# Fitting a nanobody to the FAS1 domain protein YDR262W

A protein surface that mixes hydrophobic side chains with charges and exposed backbone poses a chemical problem. A binder has to cover the greasy parts while replacing the hydrogen bonds to water that buried polar groups give up. Here that surface belonged to YDR262W, a FAS1 domain-containing protein from Saccharomyces cerevisiae, and the binder was a 121-residue nanobody.

Target sequence: KNVVNLITFKDSNGKLHKRLAPEEIPPRLHNSQVNSYPLGYKGMRDFSRPAVNLDDILGTQQRKQQEFLAELSPLSLESKLSLVNEVQIFASYVRNDVETYNKVSDPNEDLIIIAPTNRAVSQLTLKPWQFPNNIDKLESDGATEKELDTAIQENISKFVRSHIVVYNDDKNSYKKVSPGCTLLQSIDFTESKKSDSETGGDILLKKEGEVYYVASSRDEKFHAVESIENGSNGVILMVDFTLVGP

Starting nanobody: AVQLQASGGGFVQPGGSLRLSCAASGRTFSRYAMGWFRQAPGKEREFVSAISSRGGSTYYADSVKGRFTISRDNSKNTVYLQMNSLRAEDTATYYCAKDLYGSDSYYFDYWGQGTQVTVSS

Every structure and effect reported here was computed by a predictive model, and none was measured. Residues are numbered sequentially along each chain, without an antibody numbering scheme.

At each step, a script mutated the incumbent, the best nanobody so far. Most mutations fell in its binding loops, CDR1, CDR2 and CDR3. The starting design could not be placed on the target with confidence.

## Step 1: R54S+Y59D+D104G

The R54S+Y59D+D104G variant kept the poor predicted affinity of the start. CDR2 lost a positive charge and traded an aromatic ring for an acid, while CDR3 exchanged an acid for flexible glycine. Neither design had a reliable pose from which to read contacts, and the start remained the incumbent.

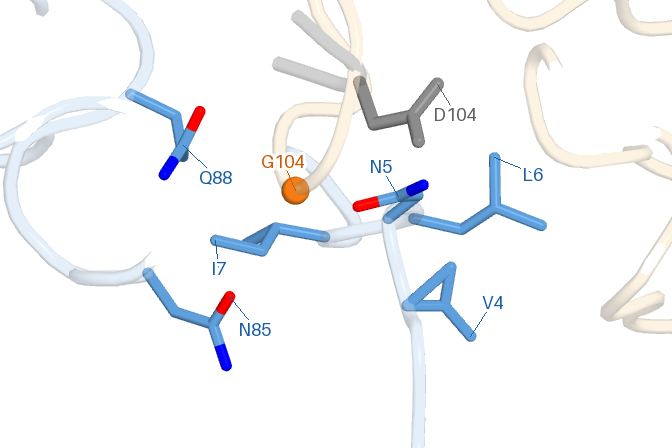
D104G near target V4, N5, L6, I7, N85 and Q88, with the old binder laid onto the new pose (old side chain gray, new orange, target residues blue). Each close-up shows one of several predicted models, with close polar atoms joined by dashes; a bond that most other predictions lack is treated as absent in the text.

## Step 2: R54S+G102A+D104G

Variant R54S+G102A+D104G behaved in the prediction as a binder just as poor as the incumbent. Besides removing the CDR2 arginine, it restricted the CDR3 backbone at position 102 and loosened it at 104. No dependable binding mode emerged, and the variant was dropped.

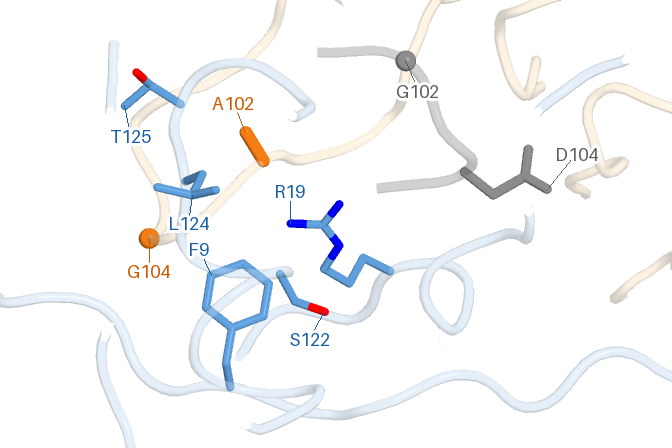
G102A and D104G near target F9, R19, S122, L124 and T125, with the old binder laid onto the new pose.

## Step 3: S53R+R54S

Next came S53R+R54S, which left predicted binding as poor as before. The pair moved an arginine one place along CDR2 without changing the net charge. The nanobody's position on the target stayed uncertain, so the start was retained.

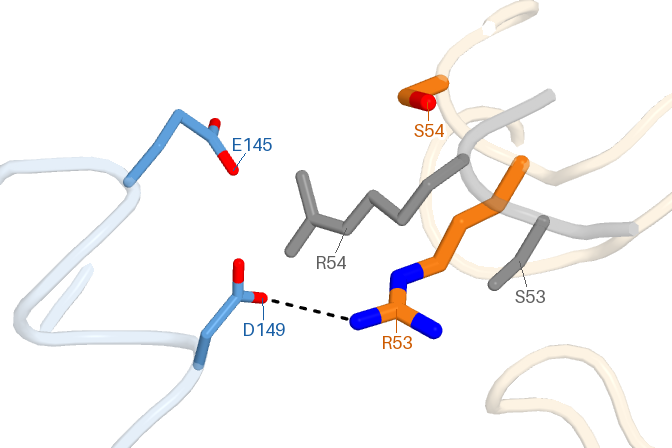
S53R and R54S, shown with target E145 and D149.

## Step 4: R54S

When R54S was introduced alone, predicted binding improved greatly. The nanobody now took a confident pose, and this variant became the incumbent.

Binder S54 made no consistent contact with the target, so its own contacts did not explain the gain. Perhaps the long, charged arginine had obstructed this pose. All the earlier variants had also carried R54S, which suggests that their other mutations masked its benefit. In step 3, S53R alone had been enough to do so.

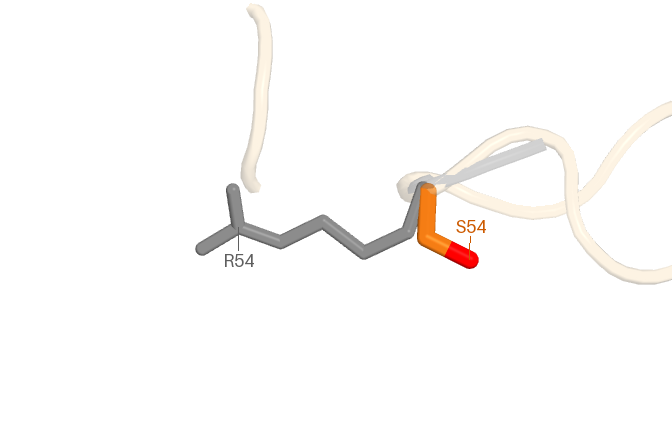
R54S, with the old binder laid onto the new pose and no target residue close enough to draw.

## Step 5: L100Q+D104G

With L100Q+D104G, the modelled binder appeared to hold the target far less tightly. In the incumbent's CDR3, L100 had rested against target K127 and hydrogen-bonded through its backbone to target W129, while D104 had only grazed target S92 and R95.

The variant had no reliable pose and was discarded. Glutamine may have packed differently, or glycine may have left the loop too mobile, but the effects could not be separated.

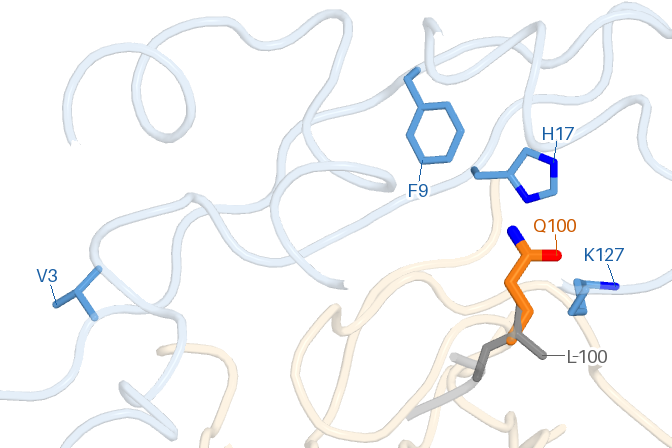
L100Q, shown with target V3, F9, H17 and K127.

## Step 6: S103A+D104G

The S103A+D104G variant lost much of its predicted affinity. Binder S103 had hydrogen-bonded to target S92 and nestled against both S92 and Y93. Alanine lacks the hydroxyl that lets serine bond to such polar neighbours.

The pose again became uncertain, and the incumbent stayed. Because D104G was shared with step 5, the loss could not be assigned to S103A. The aspartate might have supported the shape of CDR3 despite its marginal contact.

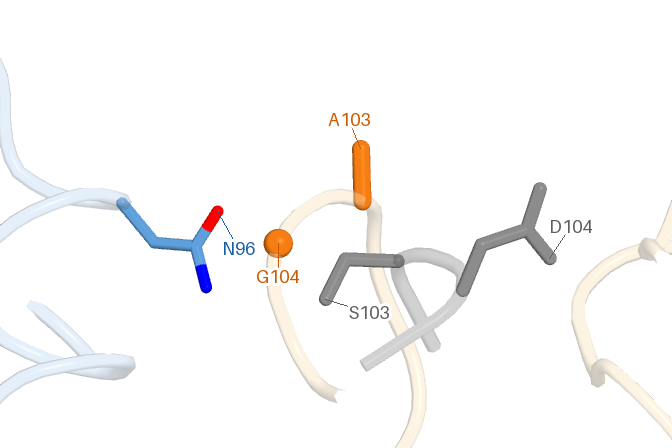
S103A and D104G near target N96, with the old binder laid onto the new pose.

## Step 7: T28I+Y32F+L100Y+G102A

Variant T28I+Y32F+L100Y+G102A behaved as an improved binder in the prediction and became the incumbent.

In CDR1, I28 kept threonine's backbone hydrogen bond to target E145 and its packing against I152, and also reached target L148. Binder Y32 and G102 had only brushed target W129, whereas F32 and A102 both packed against it. Binder Y100 preserved leucine's contacts with target K127 and W129.

Fuller hydrophobic contact with the target's tryptophan and the aliphatic face of its helix plausibly explained the gain, although no single mutation could be credited.

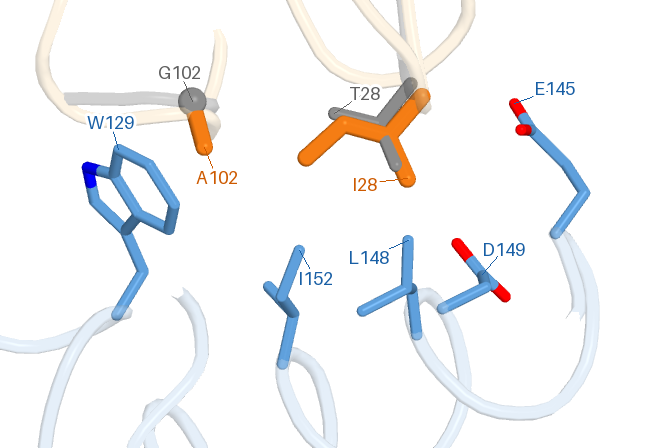
T28I and G102A, shown with target W129, E145, L148, D149 and I152.

## Step 8: I28V+F32Y+Y100E

Consider I28V+F32Y+Y100E, which hardly changed predicted binding. The smaller V28 kept the backbone bond to target E145 and lay against D149 and I152, no longer reaching L148. Binder Y32 made only glancing contact with target W129. Binder E100 kept its backbone bond to W129 but stopped packing against target K127.

Elsewhere, binder D109 gained a salt bridge to K127, which may have offset the lost packing. The mutations were not carried forward.

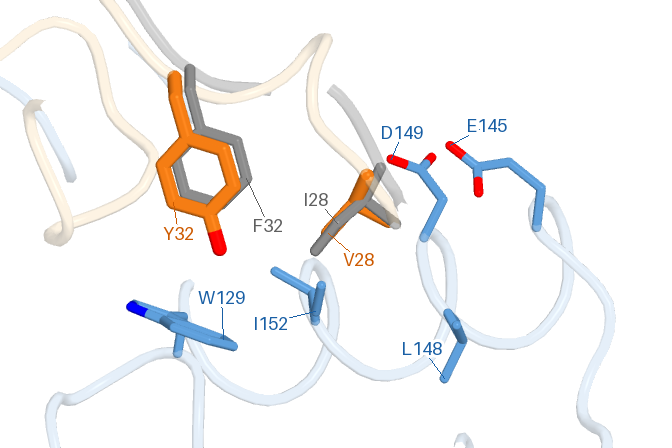
I28V and F32Y, shown with target W129, E145, L148, D149 and I152.

## Step 9: F32Y+S57E

When F32Y+S57E was introduced, predicted binding weakened sharply, and the variant, lacking a trustworthy pose, was set aside.

The first mutation added a hydroxyl to the ring that had leaned on target W129. The second put a negative charge at a CDR2 position with no lasting target contact. Y32 had been compatible with a confident pose in steps 4 and 8, so the hydroxyl alone seemed an insufficient explanation.

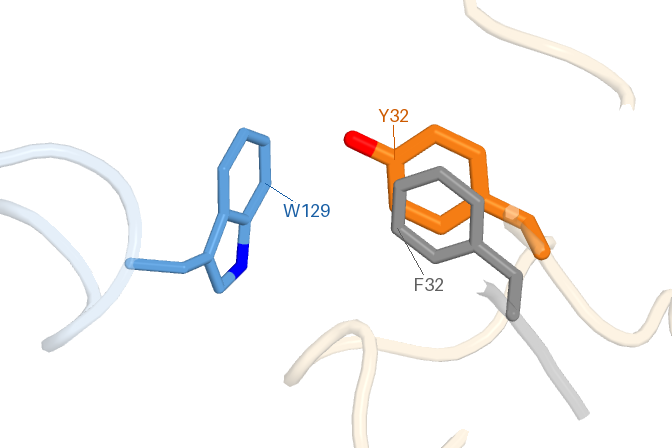
F32Y, shown with target W129.

## Step 10: F32Y+Y100D+D104N

With F32Y+Y100D+D104N, the nanobody was predicted to bind far less tightly. It could no longer be placed confidently, and the incumbent stood.

The mutations altered the ring against target W129, replaced the ring against target K127 with a short acid, and neutralized binder position 104. Asparagine nearly matches aspartate in shape, so the charge at 104 might have mattered, but disturbed packing at the other positions was also a possible cause.

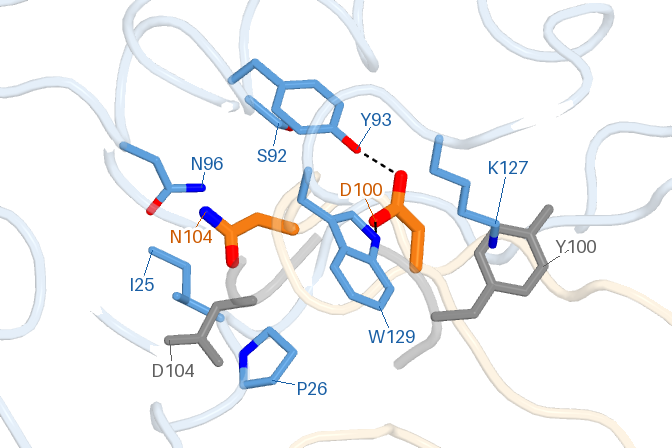
Y100D and D104N, shown with target residues including S92, Y93, N96, K127 and W129.

## Step 11: S53R+S57E+Y100T

The S53R+S57E+Y100T variant gained a little predicted affinity and became the incumbent. Binder S53 had made no regular contact, but the longer R53 hydrogen-bonded to target N96. Binder E57, like the serine before it, had no steady partner. Binder T100 kept both the packing against target K127 and the backbone bond to W129, so neither required a large side chain.

The new hydrogen bond may have helped, though it was not tested alone. S53R and S57E had appeared in poorly performing variants in steps 3 and 9, suggesting that the surrounding sequence mattered.

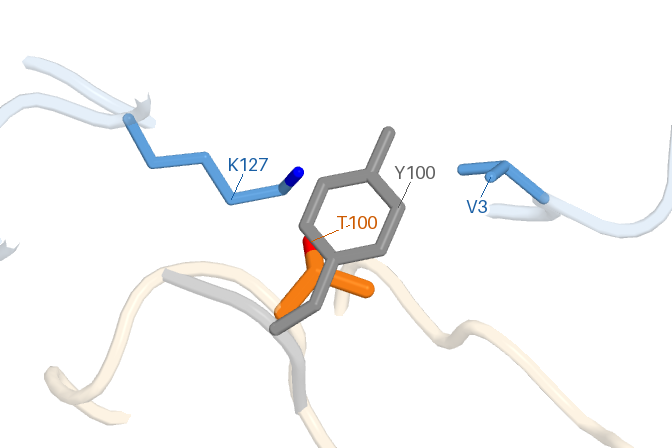
Y100T, shown with target V3 and K127.

## Step 12: Y110M

Variant Y110M behaved in the model much like the incumbent and was not kept. Y110, at the end of CDR3, had only skimmed target N2, and methionine made no persistent contact. Elsewhere, binder R27 gained packing against target T144 and binder S103 a backbone hydrogen bond to target N96, without net benefit. The ring at this edge of the interface seemed dispensable.

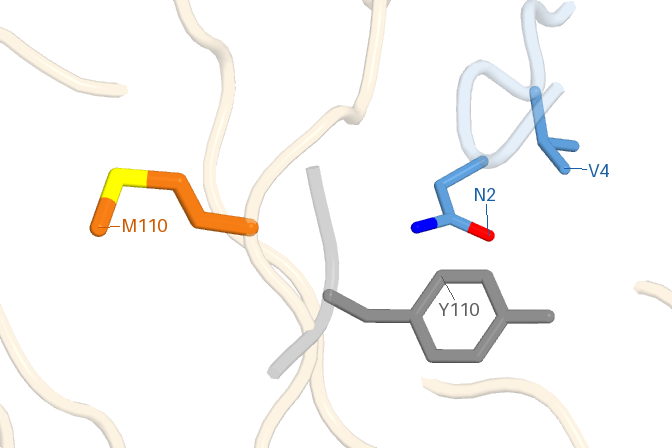
Y110M, shown with target N2 and V4.

## Step 13: F32Y+D62P+T100D

Next came F32Y+D62P+T100D, which hurt predicted binding. Binder D100 kept the backbone bond to target W129 and formed a salt bridge with K127 in place of threonine's packing. Binder Y32 scarcely reached W129, and framework position 62 had no steady contact before or after.

Binder R45 gained a hydrogen bond to target N2, and binder D109 gained salt bridges to target K1 and K127. However, the hydrogen bonds from binder I28 to target E145 and from binder R31 to target Q153 disappeared, as did the packing of binder F37 against target L6. The new charge pairs, which carry a cost in shed water, apparently did not repay these losses. The incumbent stayed.

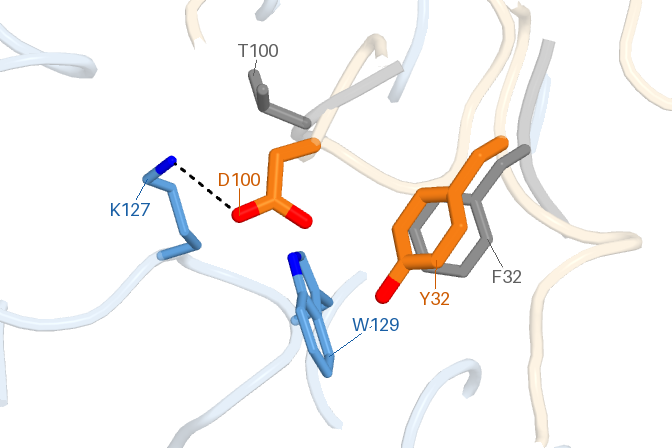
T100D and F32Y, shown with target K127 and W129.

## Step 14: D104Y+S105Q

When D104Y+S105Q was introduced, computed binding weakened greatly, leaving no reliable pose, and the variant was rejected. Binder S105 had sat against target I89 with a backbone hydrogen bond to Q88, while D104 had lightly touched target S92 and R95. Larger side chains may have crowded this target helix, or losing the aspartate may have reshaped CDR3.

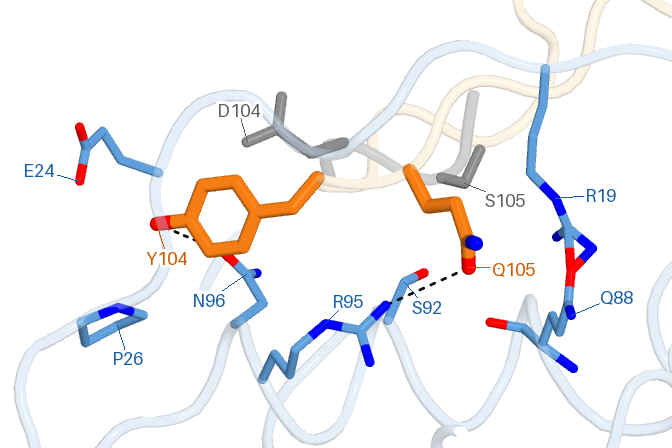
D104Y and S105Q, shown with target residues including Q88, S92, R95 and N96.

## Step 15: F32Y+R53S+T100D

With F32Y+R53S+T100D, the modelled binder appeared to hold the target far less tightly, and the incumbent remained. Binder D100 both packed against target K127 and formed a salt bridge with it, keeping the backbone bond to W129. Yet binder Y32 again only brushed W129, and S53 lost arginine's bond to target N96.

CDR1 also shifted its contacts. R27 lost its bond to the backbone of target A143, I28 its bond to target E145, and R31 its packing against target I152. A new salt bridge from R27 to target E139 did not appear to compensate, nor did new packing of binder F47 and Y59 against target K18 and L16, respectively. The steeper fall than in step 13 hinted that R53 was useful in this background, although the variants also differed at position 62.

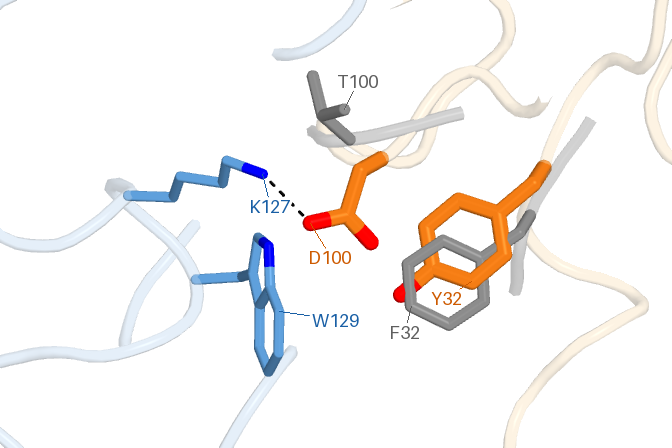
T100D and F32Y, drawn with target K127 and W129.

## What this target wants from a binder

The best design was that of step 11, carrying T28I+Y32F+S53R+R54S+S57E+L100T+G102A. It had a confident interface and was predicted to bind far better than the start.

Final nanobody: AVQLQASGGGFVQPGGSLRLSCAASGRIFSRFAMGWFRQAPGKEREFVSAISRSGGETYYADSVKGRFTISRDNSKNTVYLQMNSLRAEDTATYYCAKDTYASDSYYFDYWGQGTQVTVSS

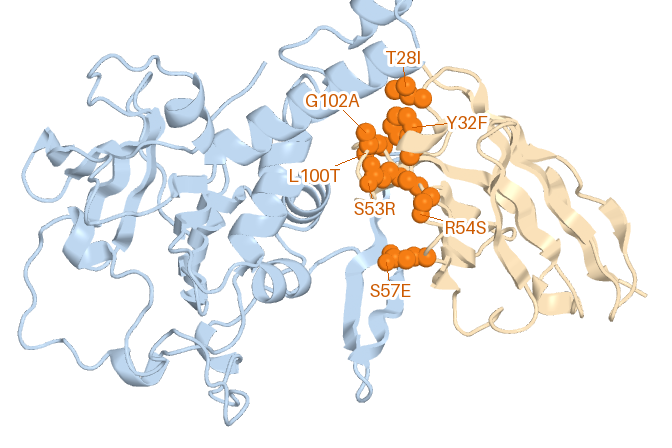
The final complex, with the target pale blue, the binder pale orange and side chains that differ from the start as orange spheres.

CDR3 carried much of the modelled interface. Its Y101 lay among target I89, Y93, V121, K127 and P128, while S103 and Y107 hydrogen-bonded to target S92 and N118, respectively. Binder Y106 and F108 paired backbone to backbone with target L6 and V4, a strand also covered by framework F37. In CDR1, R27 and R31 formed salt bridges with target E145 and D149. Of these binder positions only 103 was mutated, so the case for the others rested on structure alone.

The predictions favored serine over arginine at binder position 54, the only gain traced to a single mutation. As a group, they favored nonpolar side chains at 28, 32 and 102: isoleucine against target L148 and I152, and phenylalanine and alanine against target W129. Position 100 accepted leucine, tyrosine or threonine, each packing against target K127. Arginine at 53 seemed useful only in the later background.

The predictions disfavored every variant that replaced binder D104 or put aspartate at 100, and most that restored tyrosine at 32, though these mutations always came with others. Overall, they favored preserving the contacts of CDR1 and the packing around target W129 over adding salt bridges to target K127.